# Nanobody substitutions against an iron-only hydrogenase system regulator

The target was an iron-only hydrogenase system regulator from Bacteroidota, possibly a single domain of it.

Target sequence: MKEIRILGLLIIDRIKEAGQTQRLLTDNAAIIRSRLGFHEVTEATCSRTGVILLQLTGSSDQQDLLEASLRALRGVEVQRMRFEL

Starting nanobody, numbered sequentially along the chain: QVQLVESGGGLVQPGGSLRLSCAASGFTFSDYYMNWYRQVPGQGLEWVTSIEDDGDARYADSVKGRFTVSRDNPKSTVSLQMNSLKPEDTGVYYCMALYLGGKPSAHWGQGTQVTVSS

Predicted structure:
């Protein structure tokens, strides 16, 4: 059974590109099929909030480890979208 | 050799409570983030909660206010107190140890069944 997993990352504080987040994404580049990142300027007090969308590939074990590692980082919230094929 | 053994699962009525336990061995427990995941029918593997090496805990929105995770580093155990259980909480609950002190790695338990009978 095949699935597509997409992770939404909300990064609350992006000072110096949260080094741990960047390291995880770099180390797992082989299972990241697509990556889309952007900033959103919210109303009166623009925050240092960033959003990254990751389309994953690779084994379920690899995807689970990457997701768990990202969830463990302070300042990063993770949401999963899953499609069965 | 690394082992994670979950216990405490069972059948409970909606609104009831269960306490899960996970006993760890074969690694330096205090260096690991401990996690609970569940295999929910139709949804695949779902993150439930994490507790950092220092005891700081985070929860999935669906369980906040109902579940409490705790760890006892000297005894190498992590526990999950589940209150106000709902049929949607039915699934196999897995303990997982996550190392982030170098190259990330994880160890998984075999799981314990929780059934909330409507």
């Amino acid at each position: 059974m095949k699935e597509i997993r997409i992770l939404g990352l909300l990064i609350i504080d992006r000072i110096k590109e949260a080094g741990q987040t960047q390291r995880l994404l770099t180390d797992n580049a082989a299972i990241i099929r697509s990556r889309l990142g952007f900033h959103e300027v919210t109303e009166a007090t623009c925050s240092r909030t960033g959003v990254i969308l990751l389309q994953l590939t690779g084994s379920s074990d690899q995807q689970d480890l990457l997701e768990a590692s990202l969830r463990a980082l302070r300042g990063v919230e993770v949401q999963r979208m899953r499609f069965e094929l | 050799q690394v082992q994670l053994v979950e216990s405490g699962g069972g059948l409970v009525q909606p609104g009831g409570s269960l306490r899960l336990s996970c006993a760890a061995s074969g690694f330096t427990f205090s260096d690991y983030y401990m996690n609970w995941y569940r295999q929910v029918p139709g949804q695949g593997l779902e993150w439930v909660t994490s507790i950092e090496d220092d005891g700081d805990a985070r929860y999935a929105d669906s369980v906040k206010g109902r579940f409490t995770v705790s760890r006892d580093n000297p005894k190498s155990t992590v526990s999950l107190q589940m209150n106000s259980l709902k049929p949607e909480d039915t699934g196999v609950y897995y303990c997982m140890a996550l190392y982030l002190g170098g190259k990330p790695s994880a160890h998984w338990g075999q799981g314990t069944q929780v059934t909330v009978s409507s």

All structures and outcomes here were computed, and none was tested experimentally.

## CDR2 and the target loop

In the Asp56 to Leu mutant, the binder's predicted hold on the target was stronger than at the start. This CDR2 position had formed a salt bridge with Arg74 in a target loop, and leucine lay against that arginine instead. With the binder's Glu52 and Asp54 already pairing with Arg74, nonpolar contact may have been worth more than another charge. Leu56 was carried forward.

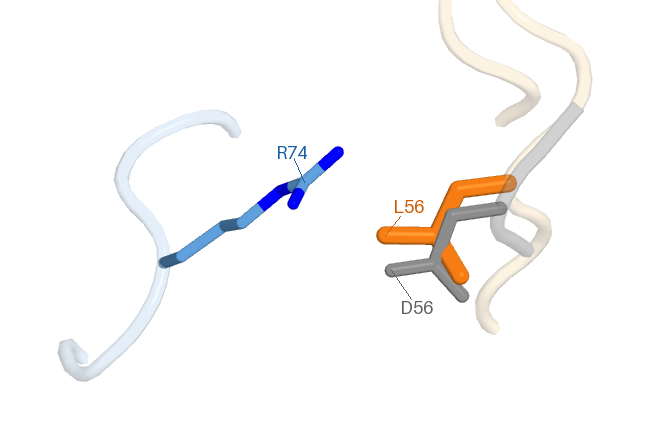
Asp56 to Leu beside target Arg74, with the old side chain gray, the new one orange and target residues blue. Each close-up shows one of several predicted models, with close polar atoms joined by dashes; a bond that most other predictions lack is treated as absent in the text.

## CDR3 and the target helix

Modeling Ala106 to Pro in CDR3 appeared to impair binding severely. Alanine had only grazed Leu65 on the target helix, yet the mutant could not be placed reliably. So small a contact does not explain the loss; proline may have distorted the CDR3 backbone.

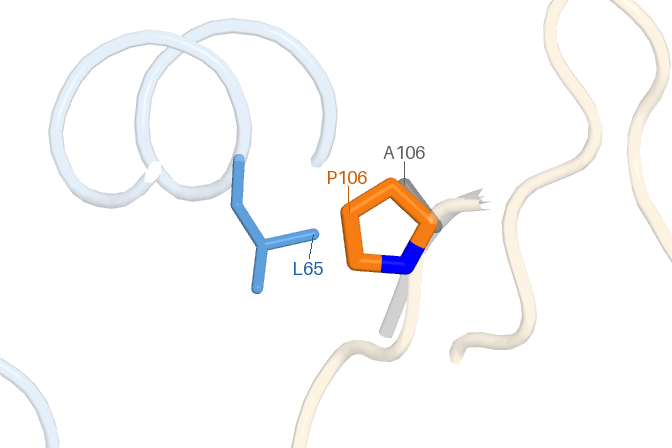
Ala106 to Pro near target Leu65, with the mutant laid onto the earlier design's pose.

With Leu98 to Ser, the predicted binding ranked far below that of the best design so far. This CDR3 leucine had rested against the target's Ala68, and with serine no dependable binding arrangement emerged. A small polar side chain probably left that nonpolar patch of helix uncovered.

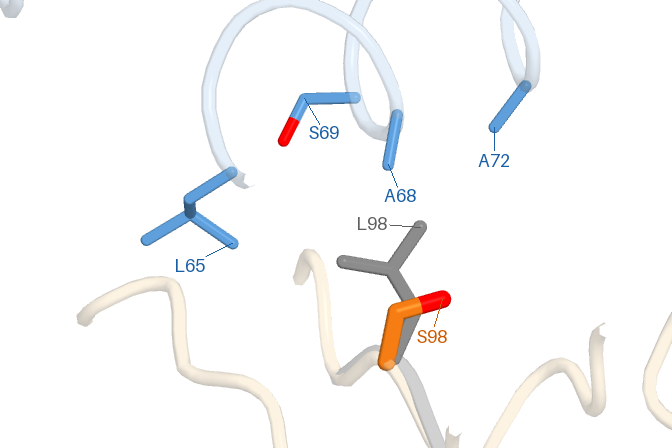
Leu98 to Ser near target Leu65, Ala68, Ser69 and Ala72, with the mutant laid onto the earlier design's pose.

Ser105 to Leu against the best design so far was a tie in predicted binding. Both side chains at this CDR3 position merely brushed the target's Leu65, so the added bulk found little to cover. Ser105 stayed.

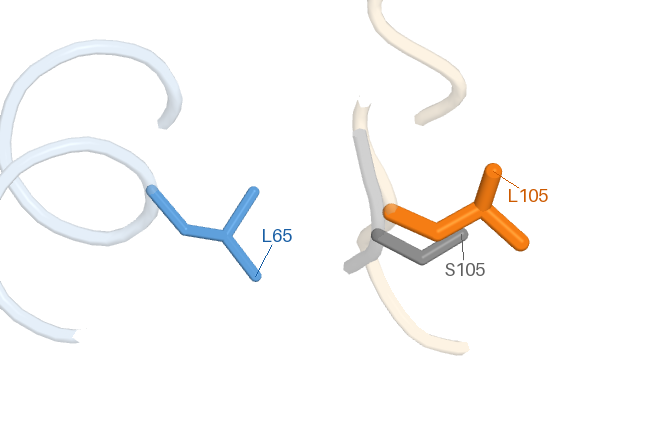
Ser105 to Leu near target Leu65.

## CDR2 and CDR3 along the helix and its end

In the Arg58 to Leu mutant, the modeled hold on the target was far weaker. This CDR2 arginine had hydrogen-bonded to the backbone of target Arg71, Ala72 and Leu73, where the helix gives way to a loop. Leucine cannot donate such bonds from its side chain, and the mutant's position on the target became uncertain.

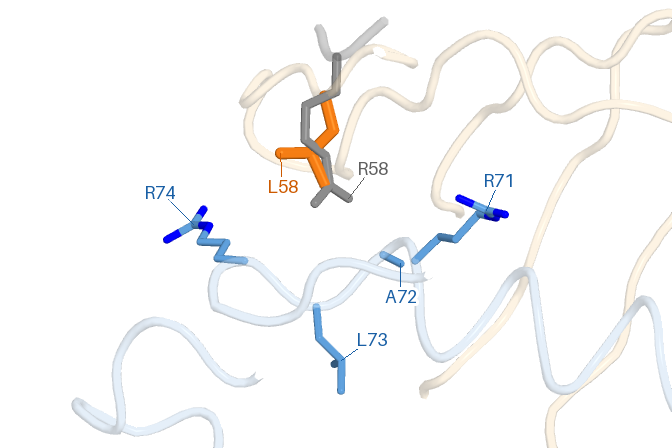
Arg58 to Leu near target Arg71, Ala72, Leu73 and Arg74.

The next substitution, Arg58 to Gly, also appeared to impair predicted binding greatly. Removing the side chain gave up the same hydrogen bonds and left no trustworthy pose. The end of a helix exposes backbone carbonyls, which plausibly suited arginine's positive, hydrogen-donating tip.

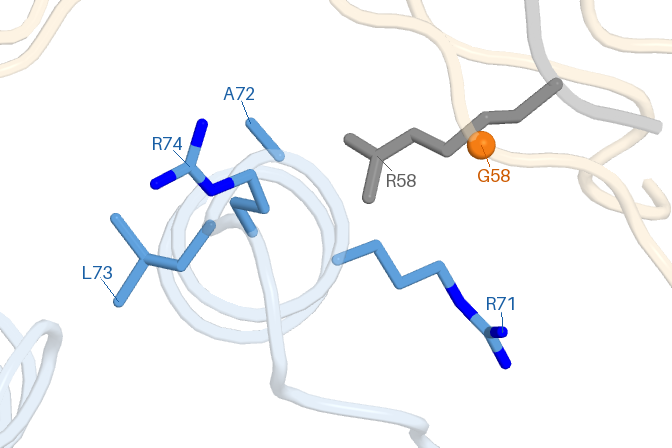
Arg58 to Gly near target Arg71, Ala72, Leu73 and Arg74.

With Leu100 to Asn, the binder likely ranked alongside the best design so far. In CDR3, leucine had lain against the target's Ser69, whereas asparagine met Ala72. The binder also lost the Arg58 bond to target Leu73 and the Pro104 contact with target Leu65. The rearrangement brought no net gain, and Leu100 stayed.

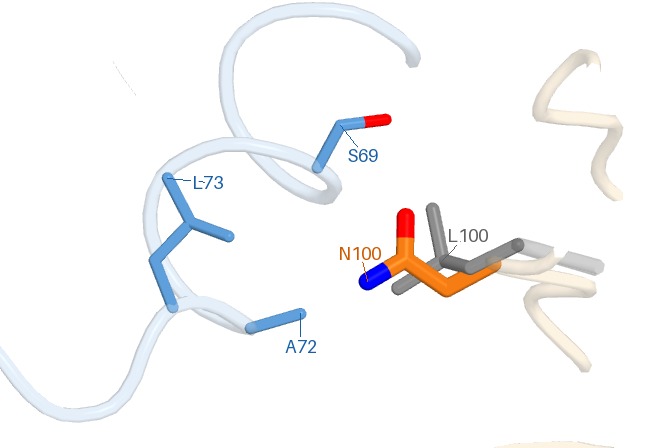
Leu100 to Asn near target Ser69, Ala72 and Leu73.

Between Ser105 to Met and the best design so far, predicted binding was again level. Methionine, though long and flexible, only skimmed the target's Leu65, as serine and leucine had. The position seemed peripheral, and the substitution was not kept.

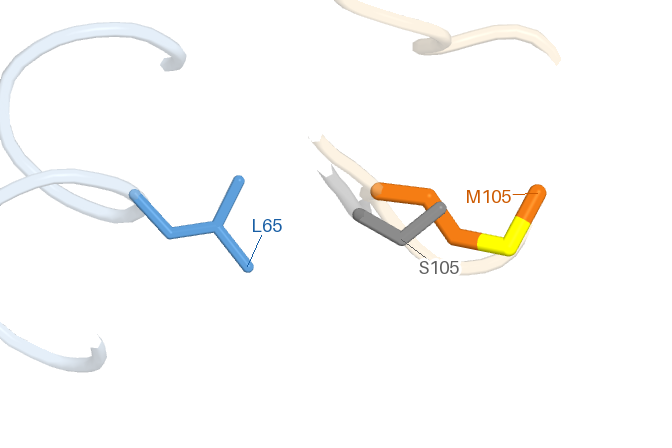
Ser105 to Met near target Leu65.

In the Pro104 to Leu mutant, the computed hold on the target was much weaker. The CDR3 proline had sat against target Leu65, and the mutant found no convincing placement. Since the Asn100 mutant had lost that contact without penalty, proline's rigidity or compact shape probably mattered more than the contact itself.

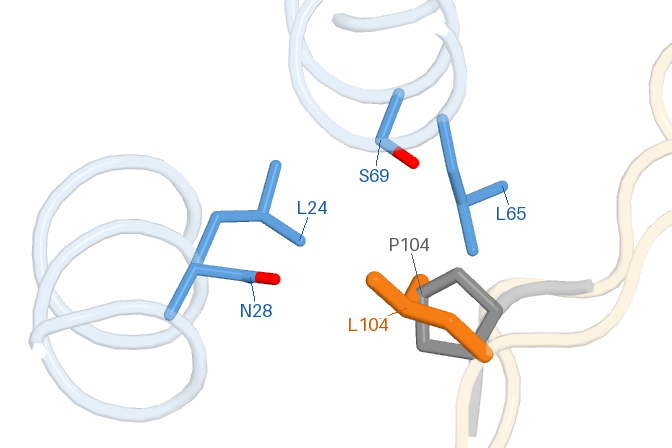
Pro104 to Leu near target Leu24, Asn28, Leu65 and Ser69.

## The CDRs around target Ala72

Modeling Tyr33 to Asn in CDR1 appeared to leave binding about the same. Tyrosine had covered the target's Ala72, while asparagine hardly reached it, and the binder's Arg58 lost its bond to the Ala72 backbone. These losses do not explain the tie, which suggested that the ring was dispensable here. Tyr33 stayed.

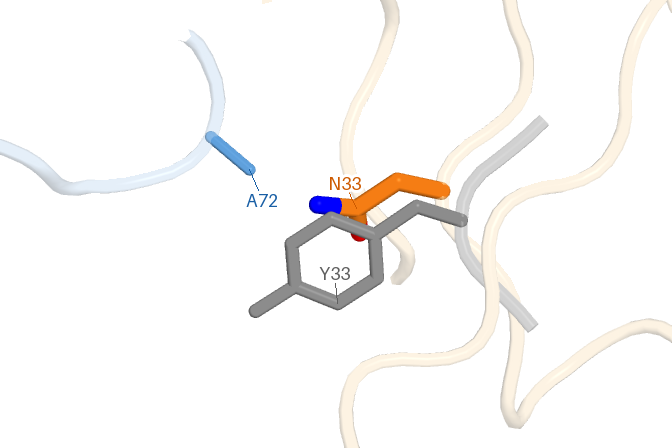
Tyr33 to Asn near target Ala72.

With Arg58 to Tyr, the binder was predicted to fall far below the best design so far. No reliable complex replaced the one in which arginine had bonded to the backbone of target Arg71, Ala72 and Leu73. Tyrosine can donate a hydrogen bond, but its rigid, neutral ring apparently could not substitute for arginine's charged tip.

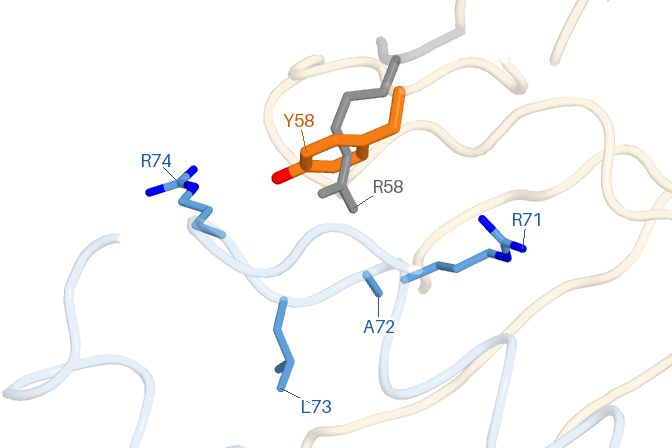
Arg58 to Tyr near target Arg71, Ala72, Leu73 and Arg74.

Leu100 to Gln against the best design so far came out even in modeled binding. Glutamine kept leucine's contact with target Ser69, hydrogen-bonded to its backbone and reached Ala72, while the binder's Pro104 lost touch with target Leu65. Gains and losses may have canceled, and Leu100 was retained.

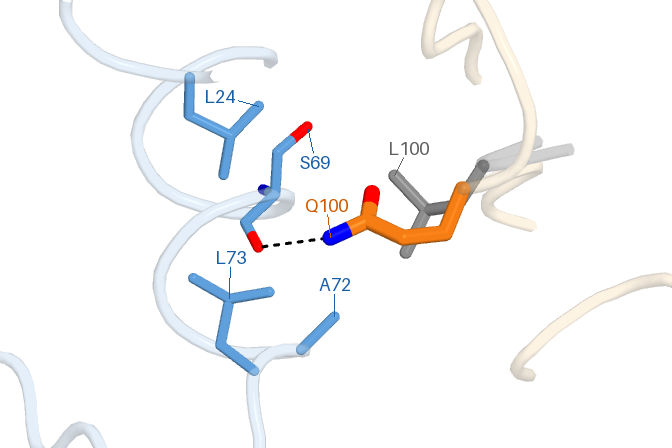
Leu100 to Gln near target Leu24, Ser69, Ala72 and Leu73.

In the Arg58 to Met mutant, the predicted hold was weaker, though the drop was smaller than with the other replacements. Methionine resembles arginine's flexible stem, which may have softened the loss. It could not reproduce the bonds to the target backbone, however, and its pose was also uncertain. Arg58 stayed.

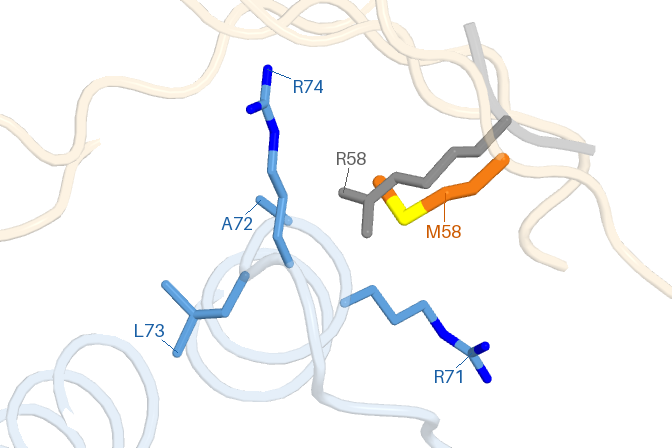
Arg58 to Met near target Arg71, Ala72, Leu73 and Arg74.

Modeling Tyr33 to Phe appeared to enhance binding. Phenylalanine lay against the target's Ala72 just as tyrosine had, so the contacts did not account for the gain. Dropping the hydroxyl may have avoided burying an unpaired polar group in this arrangement. Phe33 joined Leu56 in the best design so far.

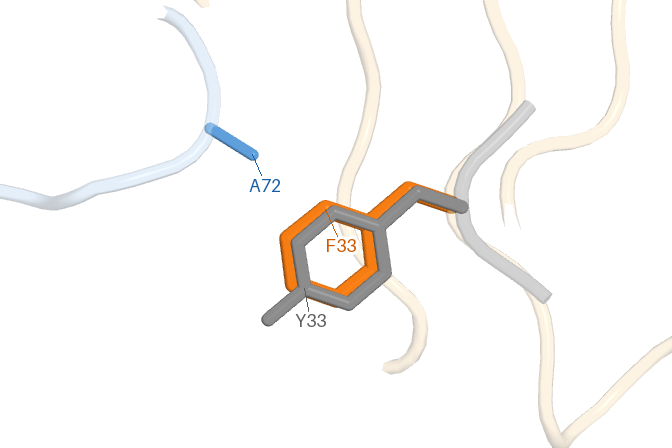
Tyr33 to Phe near target Ala72.

With Glu52 to Trp in CDR2, the binder likely ranked above the best design so far. Glutamate's salt bridge with target Arg74 gave way to an indole that lay against Ala72 and Arg74 and hydrogen-bonded to the Ala72 backbone. Tryptophan plausibly suited this spot by offering both a broad face and a hydrogen donor.

Neighboring binder residues adjusted as well. Asp53 gained a salt bridge with target Arg74, Phe33 reached Arg71, and Arg58 exchanged its backbone bond to Arg71 for one to Arg74. Leu56 lost contact with target Arg74, as did Leu100 with Ser69. Trp52 was carried forward.

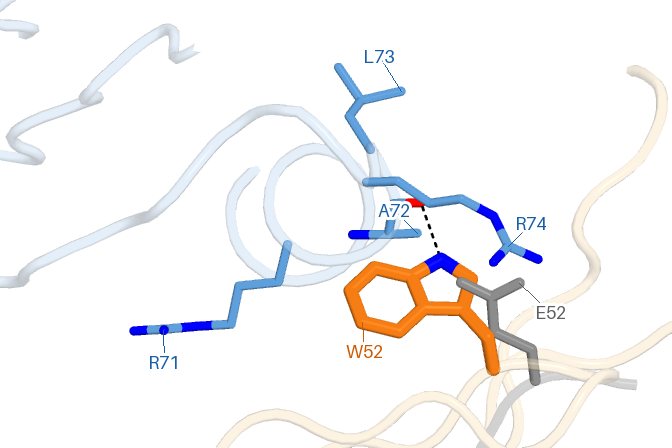
Glu52 to Trp near target Arg71, Ala72, Leu73 and Arg74.

Phe33 to Tyr against the best design so far, now carrying Trp52, was a draw in predicted binding. Both rings contacted target Arg71 and Ala72, and tyrosine added a hydrogen bond to the Arg71 backbone. Having a partner may have offset the hydroxyl's earlier apparent cost. Phe33 was kept.

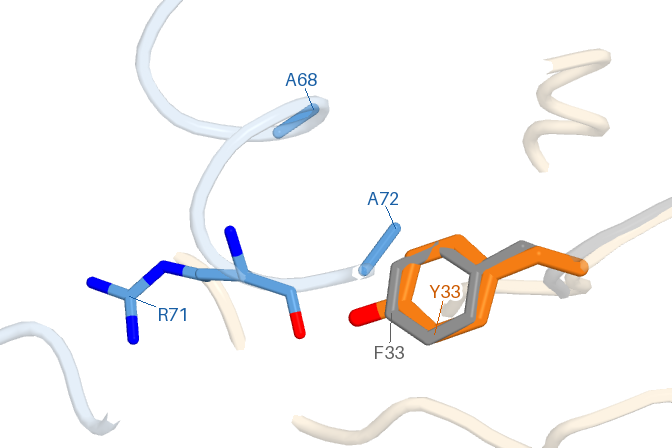
Phe33 to Tyr near target Ala68, Arg71 and Ala72.

## The whole interface

The best design overall combined Tyr33 to Phe, Glu52 to Trp and Asp56 to Leu. Its predicted binding ranked far above that of the start, although the modeled interface was only moderately confident.

Final sequence: QVQLVESGGGLVQPGGSLRLSCAASGFTFSDYFMNWYRQVPGQGLEWVTSIWDDGLARYADSVKGRFTVSRDNPKSTVSLQMNSLKPEDTGVYYCMALYLGGKPSAHWGQGTQVTVSS

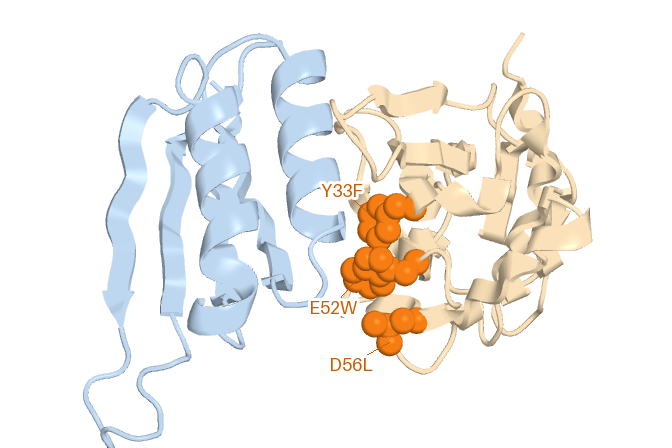
The final complex, with the target pale blue, the binder pale orange and the side chains that differ from the start as orange spheres.

The predictions favored a binder that gripped the end of the target helix and the following loop. They called for arginine at binder position 58, which finally bonded to the backbone of target Arg74 and Val76. They also favored tryptophan at 52 against target Ala72 and Arg74, with the binder's Asp53 and Asp54 supplying salt bridges. Leucine outranked aspartate at 56, although it was not retested after losing its contact.

Along the helix, the models favored nonpolar Leu98 over target Ala68. At binder position 33, phenylalanine and tyrosine served equally once Trp52 was present, and positions 100 and 105 tolerated the substitutions tried without gain. The binder's framework added contacts that were never varied: Trp47 against target Arg71, a backbone hydrogen bond from Leu45 to Arg80, and a hydrogen bond from Gln43 to Arg82.

The predictions argued against replacing the binder's Arg58, making position 98 small and polar, or risking the shape of CDR3 by exchanging Pro104 for leucine or placing proline at 106.